Engineer: The target is the copper chaperone CopZ from Pedobacter cryoconitis: MKMLGLEISNLKDGYCISTVTLSVLNTPGAYLIAVLPGIMVISYEPLLTSVEKIMRAVTRLGYKIKKIVQ

The starting minibinder is: RRKLLIRMLKRLIRKYEELLEEAEELEEEAEEEEDEEMVEEIRSIKNIVRIAIRILRSMESSGSSISASGLAKGLRAYIRIHAHYRRIARALRA

The predicted pose of the binder on its target:
């Protein structure tokens, strides 16, 4: 299990947060640890998924990732 | 009360700072054991904790978003990040 932080633009209301959360959770091997203002903290199993797949779960919804924290 | 919320925010920031200090010590242990994978995992936790501290300090200095709700979210994030850290620490020391 590894930890990943994603700084995401425009992630300010509960609907947007819920939508992104569901997309990340649909990624096998990814788990939501926490949400802070502007950052999503994710735990993942490198054998099941990757940073790139988790990023795609966010970007295909139209959200921009400002920064990756590892 | 605003004074209480500020005190709680400062205490939460201190908890994150203590976690950062613990992670620095654990990183040294992992380096001495030449466990490069564990060093990378610990560094990721340190980087995330530094960002969390930056966010919380921004809330403190601006005064604009100090709320019980924001504090609760910060504390919940601390508890979960710390639990993840403890799993890594146990794995290193096993």
């Amino acid at each position: 299990m590894k930890m990943l932080g994603l700084e995401i633009s425009n992630l300010k209301d509960g609907y947007c947060i819920s939508t992104v959360t569901l997309s990340v959770l649909n990624t096998p091997g990814a788990y939501l640890i926490a949400v802070l203002p502007g950052i999503m903290v994710i735990s993942y199993e490198p054998l099941l998924t990757s940073v790139e797949k988790i990023m795609r779960a966010v970007t295909r919804l139209g959200y921009k990732i400002k920064k990756i924290v590892q | 009360r605003r004074k209480l919320l500020i005190r709680m925010l400062k205490r939460l920031i201190r908890k994150y700072e203590e976690l950062l200090e613990e992670a620095e010590e654990l990183e040294e242990e992992a380096e001495e054991e030449e466990d490069e994978e564990m060093v990378e995992e610990i560094r990721s936790i340190k980087n995330i904790v530094r960002i969390a501290i930056r966010i919380l300090r921004s809330m403190e200095s601006s005064g604009s978003s100090i709320s019980a709700s924001g504090l609760a979210k910060g504390l919940r994030a601390y508890i979960r990040i710390h639990a993840h850290y403890r799993r890594i620490a146990r794995a290193l020391r096993a």

Analyst: Every structure and every effect on binding here is a computed prediction, not a measurement.

Engineer: In the first trial, does K73→L in the binder tend to improve or spoil binding?

Analyst: It tends to spoil predicted binding. K73, on helix 3, only grazes the target's V35 and L36, yet with leucine the binder has no reliable placement. Such slight contacts don't explain the loss. The starting design remains the parent sequence, on which the next change is made.

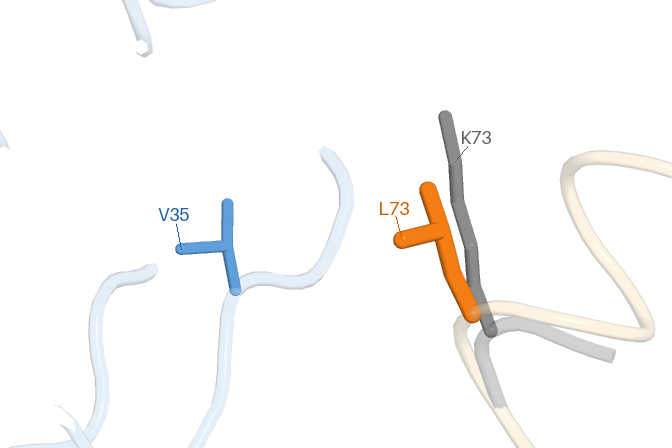
K73→L beside target V35, with the old side chain gray, the new one orange and the target's residues blue. Only one of the repeated predictions is pictured each time, with dashes for its possible hydrogen bonds; the text goes by what most predictions agree on, which may be fewer bonds.

Engineer: Could E41→Y with R54→K cost the binder some of its grip?

Analyst: Yes, the modelled grip loosens, so both are dropped. On helix 2, E41 brushes target M1 and R54 forms a salt bridge with target E7. The variant's pose is uncertain. Lysine keeps the charge but may reach E7 less well, though the tyrosine could also be responsible.

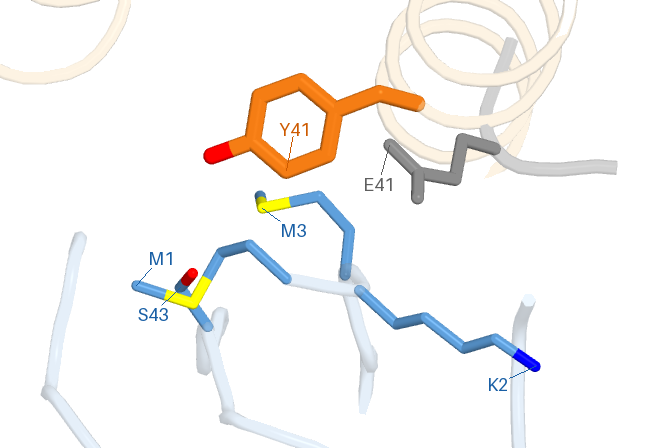
E41→Y with target M1, K2, M3 and S43.

Engineer: Is the H84→F variant likely to gain or lose affinity?

Analyst: It is predicted to gain affinity. H84, on helix 3, rests against target M3, while phenylalanine reaches M1, I33 and S43 as well. Its nonpolar ring probably suits this largely greasy patch better than polar histidine does. Binder M59 also picks up target P37. This becomes the parent sequence.

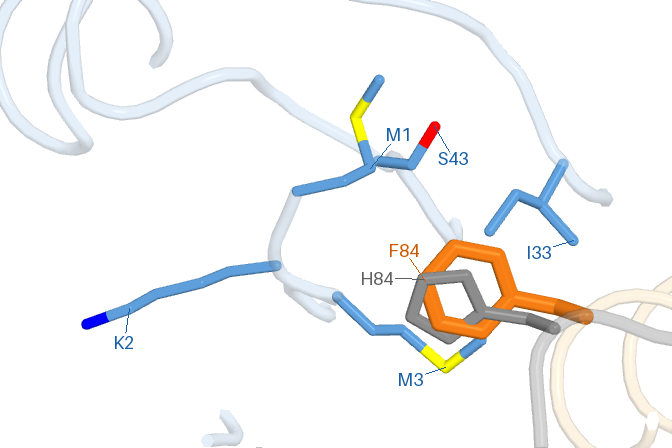
H84→F among target M1, M3, I33 and S43.

Engineer: Does N47→A with I51→K improve or worsen binding?

Analyst: It greatly worsens predicted binding, and neither is kept. On helix 2, N47 lies against target Q70 and hydrogen-bonds to its backbone, while I51 covers target I39 and V69. No dependable pose remains. Alanine's side chain cannot make that bond, and lysine brings charge to a hydrophobic surface, so either could hurt.

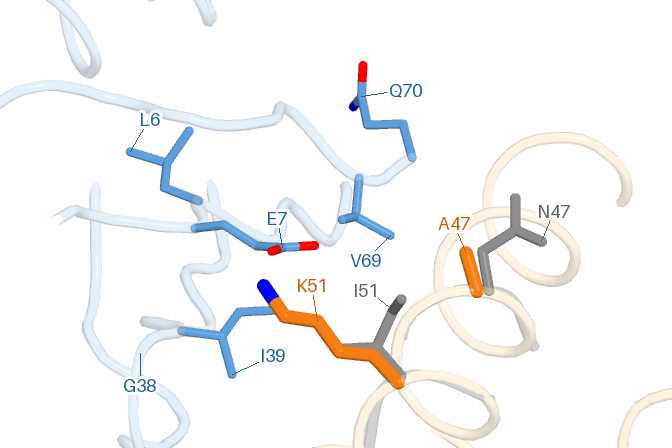
I51→K and N47→A laid onto the earlier pose, near target I39, V69 and Q70.

Engineer: How does a variant with I45→M, I48→Q, I51→Y and A77→K compare with the parent sequence?

Analyst: It is expected to fall far short, and is discarded. In the parent sequence, I45 meets target M3, I48 nestles among M3, L4, G5, V41 and V69, I51 covers I39 and V69, and A77 touches L36. The variant cannot be placed with confidence. Burying polar glutamine at 48 is a plausible cause, but no change is isolated.

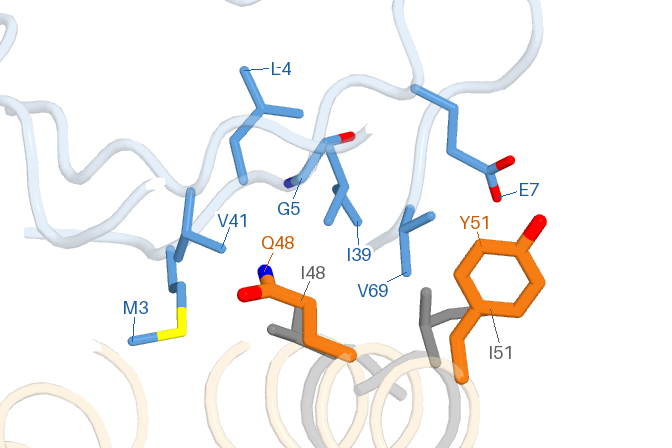
I48→Q and I51→Y laid onto the earlier pose, near target M3, I39, V41 and V69.

Engineer: Does I51→Q with G74→K make the binder stick better?

Analyst: No, computed binding is much worse, with no clear pose, so the parent sequence stands. Glutamine may cover target I39 and V69 poorly compared with isoleucine. G74, on helix 3, just skims target L36, and there may be no room for lysine.

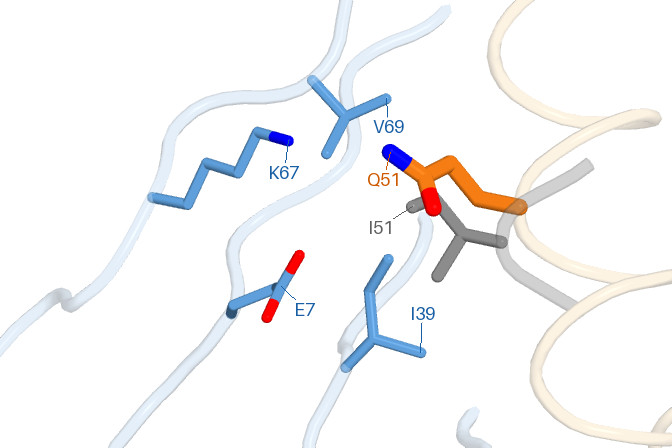
I51→Q laid onto the earlier pose, near target E7, I39, K67 and V69.

Engineer: Does S44→L with I48→Y tend to help or harm binding?

Analyst: It harms predicted binding severely, and both are dropped. On helix 2, S44 lies against target Q70, and I48 fits against the target's strands around G5 and V41. The variant finds no convincing arrangement. Larger side chains may hold the helix away from those strands.

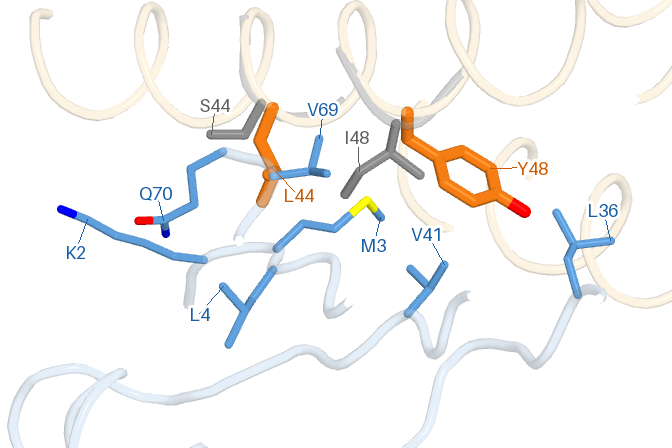
I48→Y and S44→L laid onto the earlier pose, near target M3, V41, V69 and Q70.

Engineer: Could S44→T with G70→V loosen the grip?

Analyst: No, the modelled grip tightens, and both join the parent sequence. Threonine keeps serine's contact with target Q70 and adds M3. On helix 3, valine reaches target P37, where glycine had no lasting contact. These small nonpolar additions seem to outweigh the packing lost between binder N47, I48 and M59 and target Q70, L4 and P37, respectively.

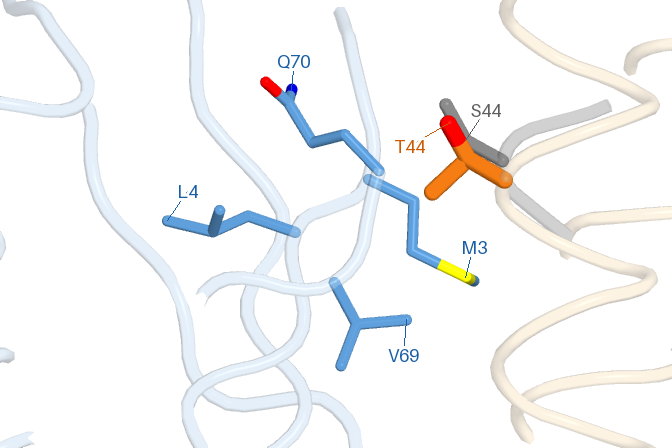
S44→T with target M3, L4, V69 and Q70.

Engineer: Would a variant with M8→E, E41→D, N47→E and A52→V gain or lose affinity?

Analyst: It is expected to gain affinity, and all four changes are carried forward. D41 forms a salt bridge with target K2, where E41 only brushed M1. E47 trades the backbone bond to target Q70 for a salt bridge with K67 and packing against K67 and V69. V52 settles on target L36 and I39, whereas alanine hardly reached L36. Position 8, on helix 1, has no stable contact either way.

Elsewhere, binder T44 gains target V69 and a bond to the Q70 backbone, I51 shifts from V69 to K67, and binder I55 and V70 leave P37. Charge pairing and fuller packing probably help, but the credit can't be divided.

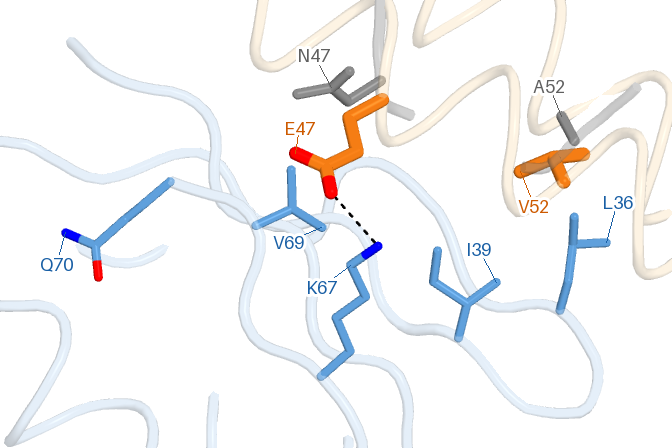
N47→E and A52→V with target L36, I39, K67 and V69.

Engineer: Do D41→W, I48→L, R54→N and I55→W improve or worsen binding?

Analyst: They worsen it sharply in the prediction, and none is kept. D41 and R54 pair with target K2 and E7, I48 sits among M3, G5, V41 and V69, and I55 touches I39. The variant has no trustworthy pose. Losing those charges while adding bulk could explain that, so leucine at 48 can't be judged alone.

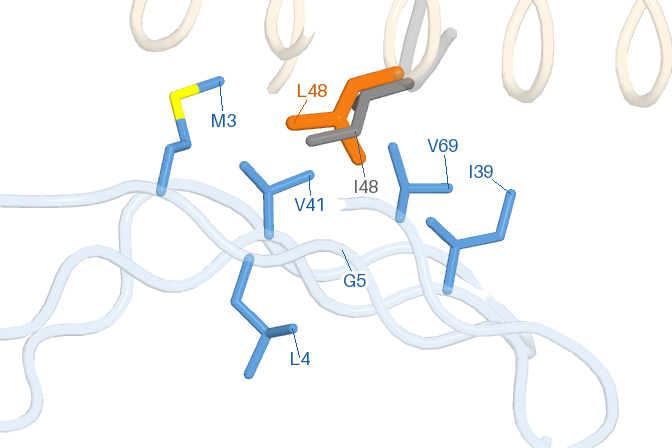
I48→L among target M3, G5, V41 and V69.

Engineer: How does A77→S fare against the parent sequence?

Analyst: It is predicted to underperform, so alanine stays. On helix 3, A77 rests on target L36. Serine instead touches A34 and hydrogen-bonds to the V35 backbone, while binder I81 moves from target V41 to A34. The new bond apparently doesn't repay the lost nonpolar contact and the cost of taking a hydroxyl out of water.

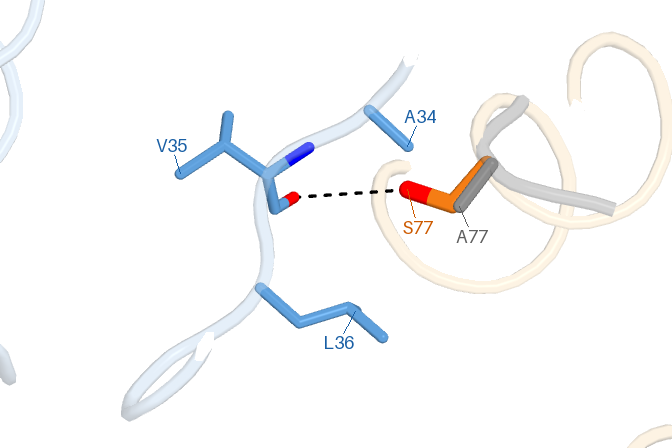
A77→S beside target A34, V35 and L36.

Engineer: Does the binder stick better with E37→L and E40→D?

Analyst: No, computed binding is worse, and both are dropped. On helix 2, E37 forms a salt bridge with target K2, which E40 only grazes. Neither replacement holds a contact, and binder I51 loses target K67. The missing charge pair is the likeliest explanation.

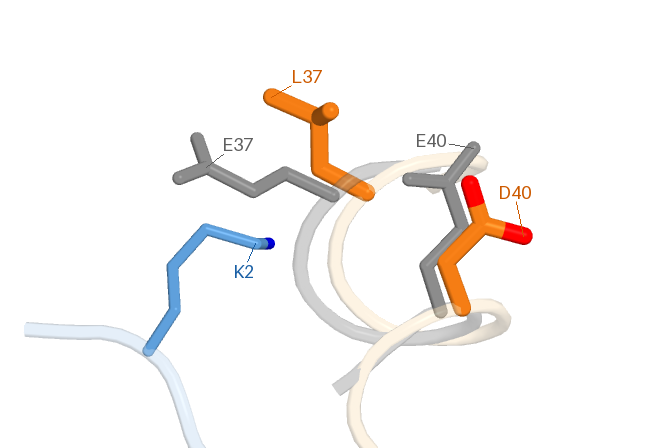
E37→L and E40→D near target K2.

Engineer: Does T44→W with I81→W tend to improve or spoil binding?

Analyst: It spoils predicted binding badly, leaving the parent sequence unchanged. T44 fits against target M3, V69 and Q70 and bonds to the Q70 backbone, while I81, on helix 3, meets target V41. With the tryptophans, no reliable complex emerges. They are probably too bulky for these close contacts.

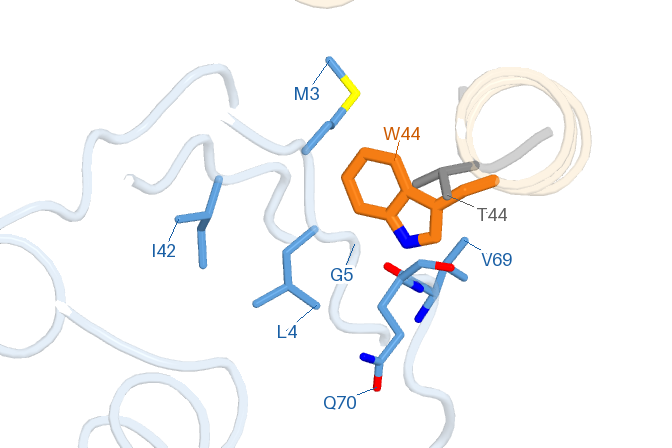
T44→W laid onto the earlier pose, near target M3, V69 and Q70.

Engineer: Could T44→S with F84→K cost some grip?

Analyst: Yes, the modelled grip loosens greatly, and neither is kept. T44 holds target M3, V69 and Q70, and F84 lies over M1, K2, M3 and I33; the variant's placement is uncertain. Serine was tolerated at 44 earlier, so suspicion falls more on lysine, which brings positive charge to a greasy patch beside target K2.

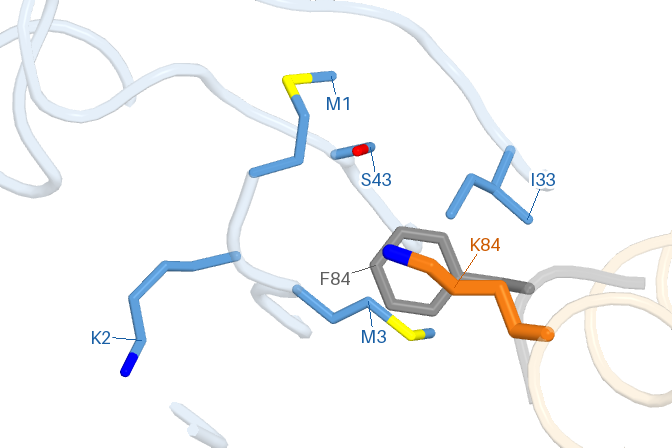
F84→K among target M1, K2, M3 and I33.

Engineer: Is E40→N with I45→F likely to raise or lower affinity?

Analyst: It is predicted to raise it, and both enter the parent sequence. Position 40 gives up a marginal contact with target K2, and F45 meets target M3 as isoleucine did. Binder I48 regains target L4, T44 loses M3, and I81 moves from V41 to A34. Aromatic rings often pair well with methionine, which may help here, though neither change is tried alone.

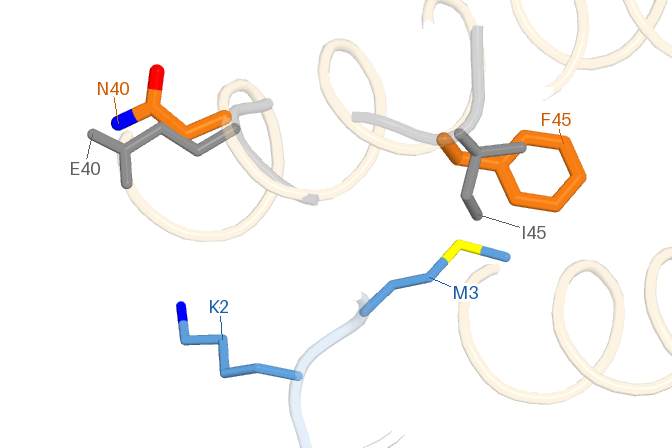
I45→F and E40→N near target K2 and M3.

Engineer: Can you tell me whether E37→W, R54→P, A77→M and F84→Q together improve or worsen binding?

Analyst: They worsen predicted binding drastically, and all are discarded. E37 and R54 form salt bridges with target K2 and E7, A77 touches L36, and F84 covers M3, I33 and S43. No credible pose survives. Proline may disrupt helix 2, but the lost charges, added bulk or missing ring could each contribute.

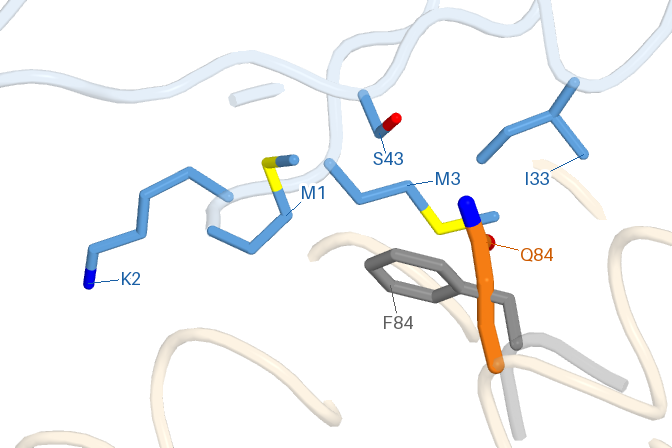
F84→Q laid onto the earlier pose, near target M3, I33 and S43.

Engineer: How does D41→I with T44→H compare with the parent sequence?

Analyst: It is expected to underperform by a wide margin, so neither is kept. D41 pairs with target K2, while T44 touches V69 and Q70 and bonds to the latter's backbone. The variant's pose is unresolved. Isoleucine cannot form a salt bridge, and histidine may be too large, consistent with the losing variants carrying leucine or tryptophan at 44.

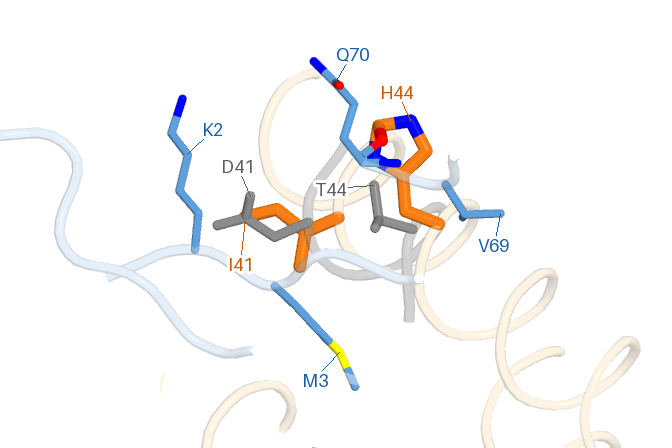
T44→H and D41→I with target K2, M3, V69 and Q70.

Engineer: Which design is best overall?

Analyst: The one carrying M8→E, E40→N, E41→D, S44→T, I45→F, N47→E, A52→V, G70→V and H84→F. Its predicted binding is far better than the starting design's, and its interface is modelled with confidence.

Its sequence is: RRKLLIRELKRLIRKYEELLEEAEELEEEAEEEEDEEMVNDIRTFKEIVRIVIRILRSMESSGSSISASVLAKGLRAYIRIHAFYRRIARALRA

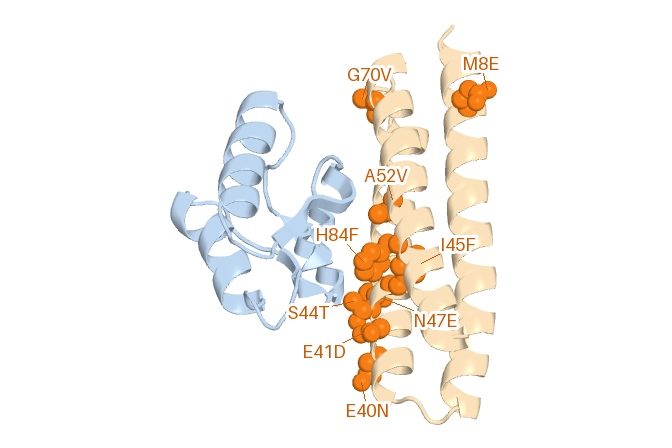
The final complex, with the target pale blue, the binder pale orange and side chains that differ from the start as orange spheres.

Engineer: What does this target want from a binder?

Analyst: The predictions favor a hydrophobic face against the target's strands. Binder helix 2 supplies F45, I48, I51, V52 and I55 to cover target M3, L36, I39, V41 and V69. Helix 3 adds a small nonpolar A77 against target L36 and an aromatic F84 over M3 and I33, both preferences supported by single changes. Position 44 favors a compact side chain such as threonine, bonding to the target's Q70 backbone.

Around that face, the predictions favor complementary charges: acids at binder 37 and 41 for target K2, an acid at 47 for K67, and arginine at 54 for E7. They suggest avoiding bulk at 44, polar or charged residues at 48, 51, 77 and 84, and loss of the salt bridges, although most of those warnings rest on changes made in combination.